# Reading side-chain substitutions in a minibinder for a Bacillales lyase-family enzyme

A phenylalanine on a target loop is the most distinctive residue of this site, with helices 2 and 4 of a 94-residue minibinder gathered around its ring. The target is a catechol 2,3-dioxygenase-like lactoylglutathione lyase family enzyme from Bacillales.

Target sequence: MIRIGSVFIPVTNLVKAIAWYEKHLGVQKIEEWGDGVGKGAGFYFPNSPTQLGLVQVESATSTEFQVKGEHRNSYFNFLVEDIHDFYRKLNDAGVETTELEDFGGMTCFDFYDLNGNPFSVVNEVKNSPFHSDEIKKLQAQAEF

Starting binder: GRPYSAEDLIEAAEDLLEYVLNGGIPNRNSLFQLPNVYRQFKRNRLTGEDIEELREAYERIREMAESSPRRDVPNTKGLMRMLSSIFERLLARG

This is the structural model for those sequences.
Amino acid sequence: MIRIGSVFIPVTNLVKAIAWYEKHLGVQKIEEWGDGVGKGAGFYFPNSPTQLGLVQVESATSTEFQVKGEHRNSYFNFLVEDIHDFYRKLNDAGVETTELEDFGGMTCFDFYDLNGNPFSVVNEVKNSPFHSDEIKKLQAQAEF
Amino acid sequence: GRPYSAEDLIEAAEDLLEYVLNGGIPNRNSLFQLPNVYRQFKRNRLTGEDIEELREAYERIREMAESSPRRDVPNTKGLMRMLSSIFERLLARG
Repeated sequence: MIRIGSVFIPVTNLVKAIAWYEKHLGVQKIEEWGDGVGKGAGFYFPNSPTQLGLVQVESATSTEFQVKGEHRNSYFNFLVEDIHDFYRKLNDAGVETTELEDFGGMTCFDFYDLNGNPFSVVNEVKNSPFHSDEIKKLQAQAEF
Repeated sequence: GRPYSAEDLIEAAEDLLEYVLNGGIPNRNSLFQLPNVYRQFKRNRLTGEDIEELREAYERIREMAESSPRRDVPNTKGLMRMLSSIFERLLARG
């Protein structure tokens, strides 16, 4: 059985980034590594088995990839249960965000970390046909 | 590269609707693409030609959904709610 274990984020100042991510995303540091090459820190979320890693880089890179022309797409997004509360907390703390927008089946906004790395945040609507509960039905039907 | 165009948004919307009307099962990932394209596209200045193209596409999209034998299935309804939200927001700007 396979699952995503970690997502990694490039930062230019690891010490500042550790403090930033603990404060604003509520992640908890597990470890630090890299006495020479690729200094980093690992974190866990309050309620997910996926971990977050910060890796110190010499110059800014991107958490998005180019699709076509100026079209960009994030490598991953953050899913939150209470997106309105999360949005409010980030804005109260002075974190740069885009407008919170409700699209009927999904509410979303973007925020930017201390390095200007963009991230999308989404929720899911209970009882929506697009809720992750529908994935549980598919998993129950799958033959392994 | 070139900026997002009205044609890019329209193609994304029509392709996803056709997928769902043919019995395809959309999920969070495909649905996220519409807000993502919308968010990046809405930063462009809309021309009168863009508005007319979007209006015509929205009417076509509604007709596709209404005339389908799958018009009342939850996936079609959910997608049309999102498409309506996107197109109505764009058309309100013009």

All structures and binding outcomes here are computed, and none comes from a measurement.

That loop residue is the target's Phe103, close to its acidic Glu99 and Glu101. Each mutant is compared with the working design, meaning the best binder so far.

## L79V

Binder Leu79, in helix 4, only grazes target Phe130. Given L79V, the mutant is expected to bind about as well as the working design. Valine rests against Phe130, and binder Arg43 gains a hydrogen bond to target Tyr112, but neither brings a clear benefit. Leu79 stays.

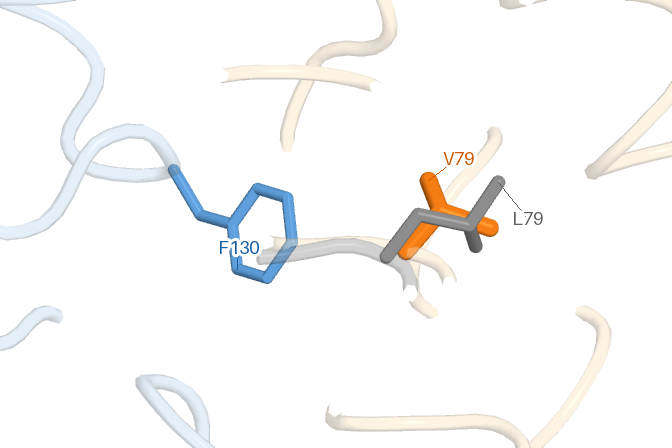
L79V beside target Phe130, with the old side chain gray, the new one orange and target residues blue. Only one of the repeated predictions is pictured each time, with dashes for its possible hydrogen bonds; only those that persist from model to model count as bonds in the text.

## L31A

Binder Leu31, in helix 2, lies against target Phe130. The prediction is that L31A strengthens binding. Alanine still reaches the ring, so a methyl group may fit this space more comfortably than a branched chain. L31A is carried forward.

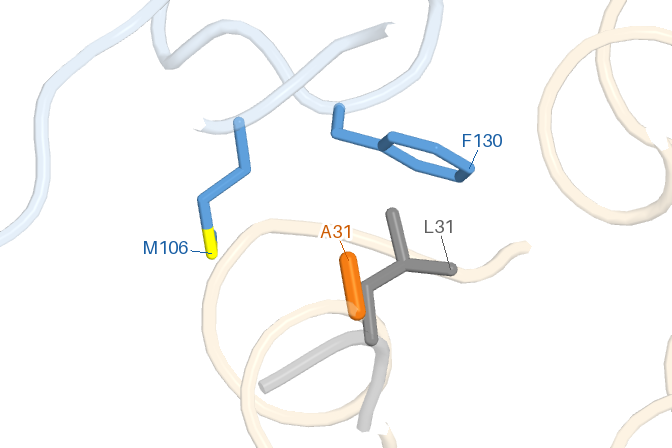
L31A with target Met106 and Phe130.

## Y38R

Tyr38, in binder helix 2, touches target Phe103 and hydrogen-bonds to Glu101. The modelled outcome of Y38R is a large loss, and the binder can no longer be placed reliably. Arginine could in principle pair with the glutamate, but probably cannot replace the aromatic packing. Tyr38 stays.

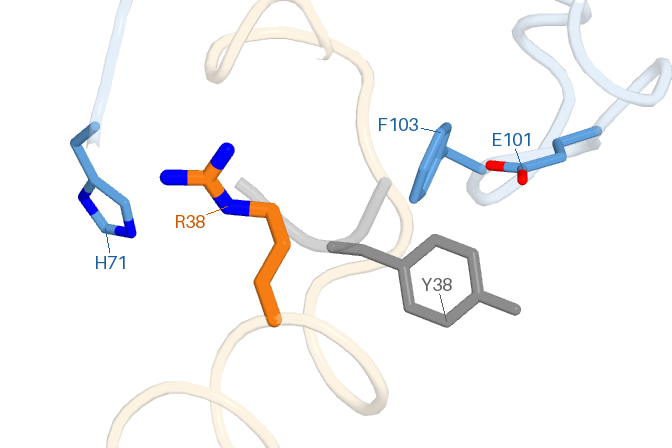
Y38R with target His71, Glu101 and Phe103.

## N27T

Binder loop residue Asn27 hydrogen-bonds to the target backbone at Phe130 and His131, and touches Phe130 and Ile135. With N27T, the mutant is expected to far surpass the working design. Threonine keeps only the Ile135 contact, while binder Arg28 gains a hydrogen bond to target Ser132. The loop may settle differently, though the contacts hardly explain so large a gain. N27T is kept.

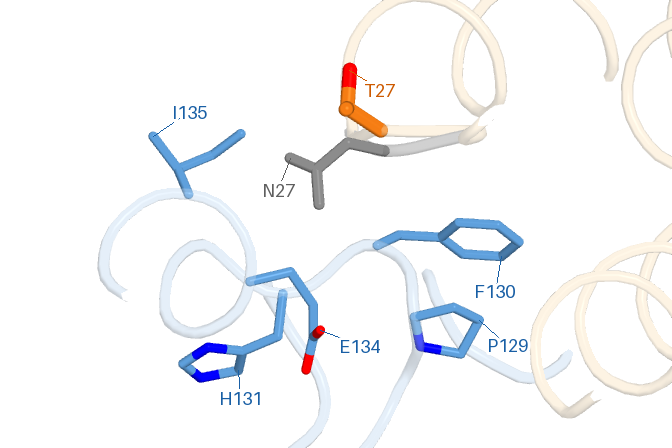
N27T with target Pro129, Phe130, His131, Glu134 and Ile135.

## R81E

Arg81, in binder helix 4, rests on target Gly104. R81E is predicted to leave binding about unchanged. Glutamate makes the same contact, suggesting that charge matters little against this glycine. Arg81 remains in the working design.

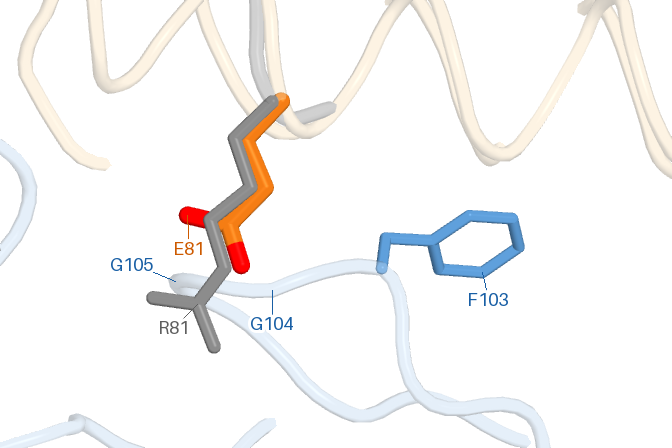
R81E with target Phe103, Gly104 and Gly105.

## K42A

Lys42, in binder helix 2, forms salt bridges with target Glu99 and Glu101. The computed result of K42A is a severe loss, with no trustworthy bound arrangement. Alanine has neither the reach nor the charge to pair with these acids, which probably anchor this part of the helix. Lys42 stays.

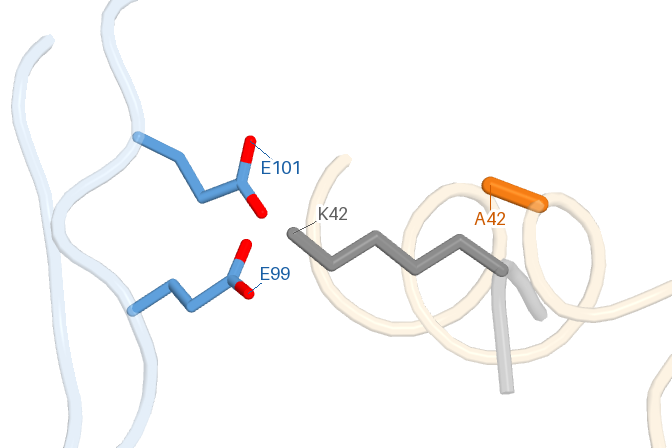
K42A with target Glu99 and Glu101.

## P26V

Binder loop residue Pro26 contacts target Phe130. Given P26V, predicted binding roughly equals that of the working design. Valine meets the same ring, apparently offering a comparable nonpolar surface. The substitution is not kept.

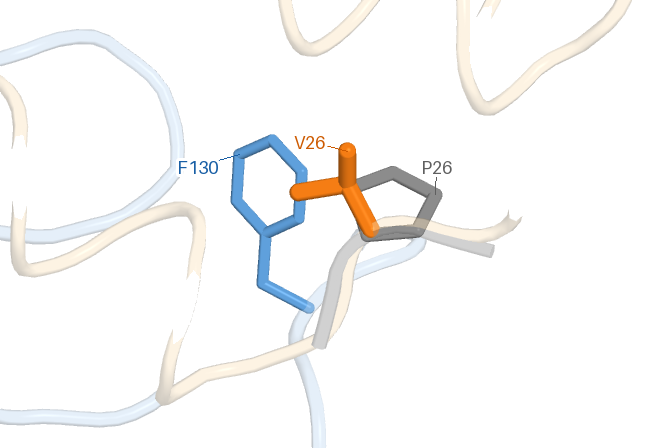
P26V with target Phe130.

## Y38G

This substitution removes the side chain of binder Tyr38, the partner of target Glu101 and Phe103. Y38G is predicted to weaken binding greatly, and no dependable pose emerges. Glycine may also loosen helix 2, but the loss of the phenolic ring is the explanation it shares with Y38R. Tyr38 is retained.

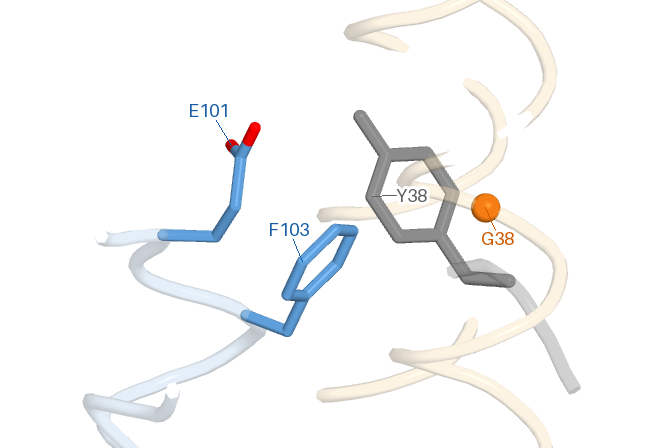
Y38G with target Glu101 and Phe103.

## F32Y

Phe32, in binder helix 2, sits against target Met106, Ser120 and Val122. The modelled outcome of F32Y is essentially no change. Tyrosine preserves that packing and adds a hydrogen bond to Ser120, which may only repay the cost of taking its hydroxyl out of water. Phe32 stays.

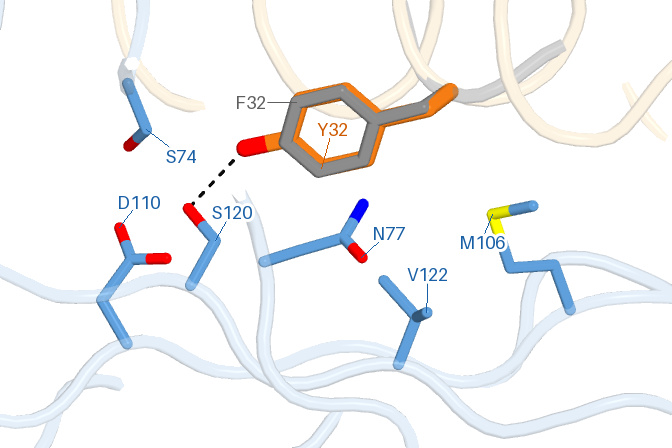
F32Y with target residues including Met106, Ser120 and Val122.

## P26A+S85I

Binder Pro26 meets target Phe130, while Ser85 in binder helix 4 meets target Phe103. With P26A+S85I, the mutant is expected to bind better than the working design.

Ala26 only brushes target Pro129 and Phe130, and Ile85 lies against Phe103. Elsewhere, binder Tyr38 loses its hydrogen bond to Glu101, and binder Met82 and Arg89 lose contact with Phe130 and Phe103, respectively. Isoleucine plausibly suits an aromatic neighbor better than polar serine does, but neither substitution is tested alone. Both are carried forward.

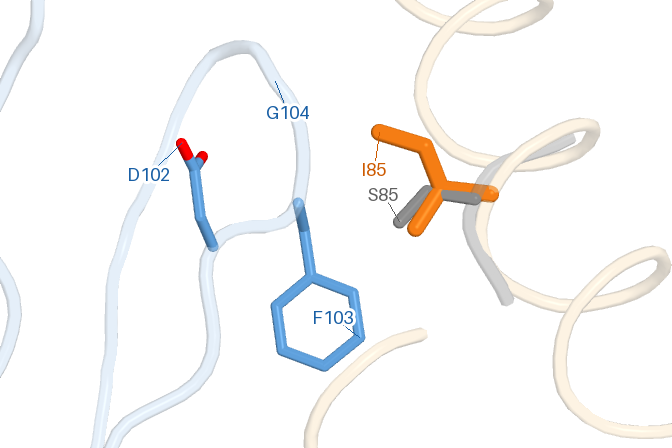
S85I with target Asp102, Phe103 and Gly104.

## R28Y+P35V

In binder helix 2, Arg28 forms a salt bridge with target Glu124, hydrogen-bonds to Ser132 and touches Met106. Pro35, in the same helix, contacts target Phe103. The prediction is that R28Y+P35V sharply weakens binding.

Tyr28 hydrogen-bonds to target Asn77 and lies against it, Leu79, Met106 and Val122, while Val35 keeps the Phe103 contact. Binder Tyr4 and Gln33 gain hydrogen bonds, but binder Arg2 and Asp8 lose their links to target Glu70 and Lys68, respectively. The new packing may not compensate for the lost salt bridges, although valine could also be at fault. Neither substitution is kept.

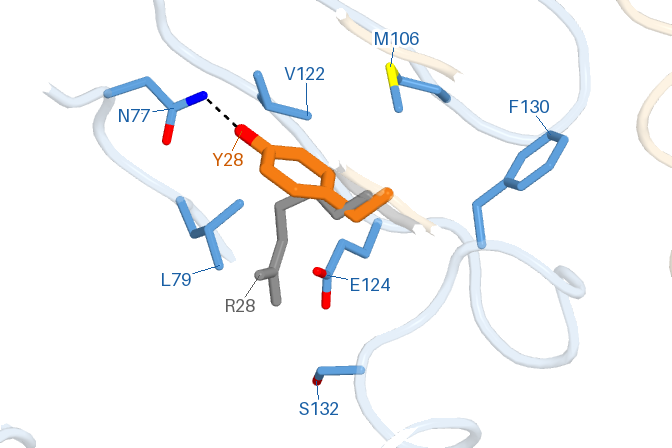
R28Y with target residues including Asn77, Leu79, Met106, Glu124 and Ser132.

## Y4V+R81E

Tyr4, in the binder's N-terminal loop, touches target His71, and binder Arg81 rests on target Gly104. The computed outcome of Y4V+R81E is an improvement.

Both new side chains keep those partners. Binder Gln33 gains a hydrogen bond to target Asn73, and binder Tyr38 regains its bond to Glu101. Since R81E alone was neutral in an earlier background, Y4V is the likelier contributor, perhaps because a smaller residue lets helix 2 seat better. A joint effect remains possible, and both are kept.

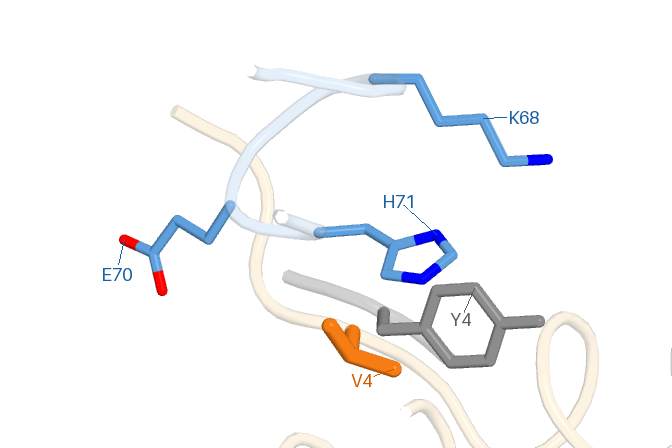
Y4V with target Lys68, Glu70 and His71.

## T27N

Binder Thr27 touches target Ile135, and T27N restores the starting residue. The mutant is expected to roughly match the working design.

Asparagine hydrogen-bonds to the target backbone at Pro129 and His131 and touches Phe130 and Ile135. Binder Ala26 and Ala31 gain packing, while binder Arg28 loses its contacts with target Met106 and Ser132. These changes may offset each other. The contrast with N27T suggests that threonine's advantage depends on the surrounding sequence. Thr27 stays.

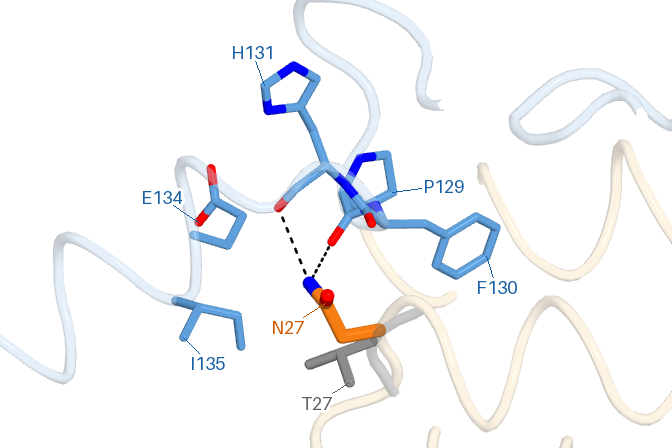
T27N with target Pro129, Phe130, His131, Glu134 and Ile135.

## R2N

Binder loop residue Arg2 makes a backbone-to-backbone hydrogen bond with target Glu70 and sits near the positive charge of target Lys68. R2N is predicted to make little difference to binding. Asparagine keeps the backbone bond and removes the like-charge pairing, but binder Pro35 and Val37 lose contact with target Cys108 and His71, respectively. The repulsion may simply be mild. Arg2 stays.

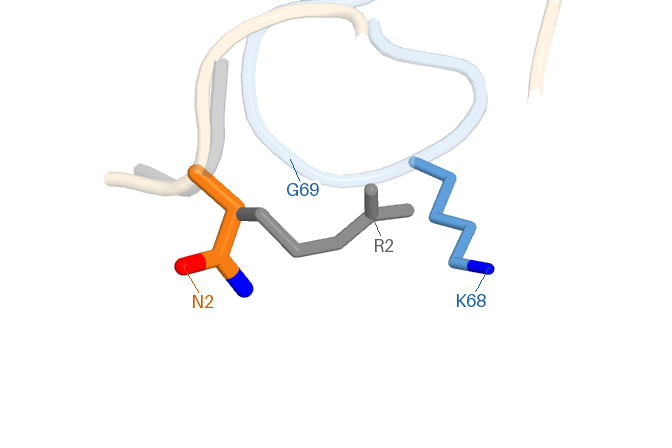
R2N with target Lys68 and Gly69.

## F32Y+P35A

In helix 2, binder Phe32 covers target Met106, Ser120 and Val122, and binder Pro35 touches target Phe103 and Cys108. The modelled result of F32Y+P35A is no real change.

Tyr32 hydrogen-bonds to target Ser74 and Ser120 but leaves Met106, and Ala35 retains only Phe103. With contacts also gained and lost elsewhere, this looks like an even trade. Neither substitution is kept.

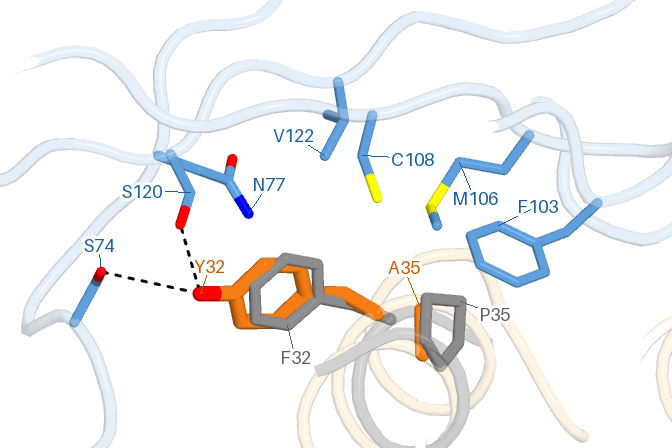
F32Y+P35A with target residues including Ser74, Phe103, Cys108, Ser120 and Val122.

## R2K+A26W

Binder Arg2 bonds through its backbone to target Glu70, near Lys68, and binder Ala26 skims target Pro129 and Phe130. Given R2K+A26W, the mutant is expected to fall short of the working design.

Lys2 keeps the backbone bond without the close approach to Lys68, and Trp26 lies against Phe130. These contacts do not explain the loss. Tryptophan may be too bulky for the loop, but its effect cannot be separated from lysine's. Both are dropped.

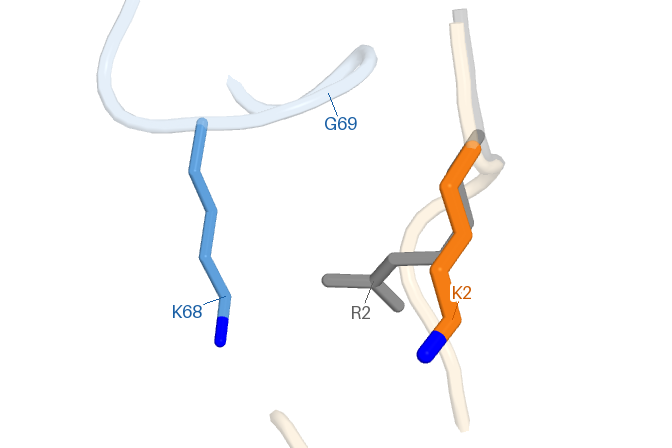
R2K with target Lys68 and Gly69.

## The resulting design

The best design overall carries Y4V+P26A+N27T+L31A+R81E+S85I. It is predicted to bind far better than the start, with a confidently modelled interface.

Final sequence: GRPVSAEDLIEAAEDLLEYVLNGGIATRNSAFQLPNVYRQFKRNRLTGEDIEELREAYERIREMAESSPRRDVPNTKGLMEMLSIIFERLLARG

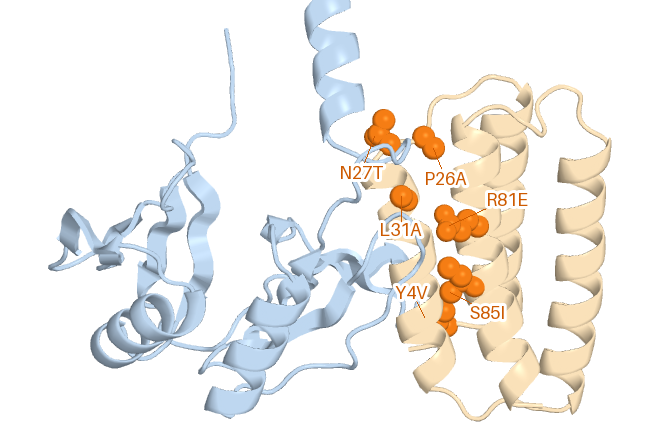
The final complex, with the target pale blue, the binder pale orange and side chains that differ from the start as orange spheres.

## What this target wants from a binder

The predictions favor a nonpolar surround for target Phe103, supplied by binder Pro35, Tyr38, Met82, Ile85 and Ile86. The clearest individual requirements are tyrosine at binder position 38 and a long, positive side chain at 42, facing target Glu99 and Glu101. Binder Arg28, Arg39 and Arg89 extend that charge matching to target Glu124, Asp110 and Glu101, respectively, though none is tested alone.

Around target Phe130 and Ile135, the predictions favor compact binder residues: alanine at 31, a small side chain at 26 and, depending on context, threonine at 27. Binder position 32 accepts phenylalanine or tyrosine, valine at 4 suits target His71, and positions 2 and 81 tolerate a change of charge.

They argue against removing the ring at 38 or the charge at 42, and against the pairs R28Y+P35V and R2K+A26W. An added hydrogen bond or a larger side chain is not by itself a reason to expect tighter binding.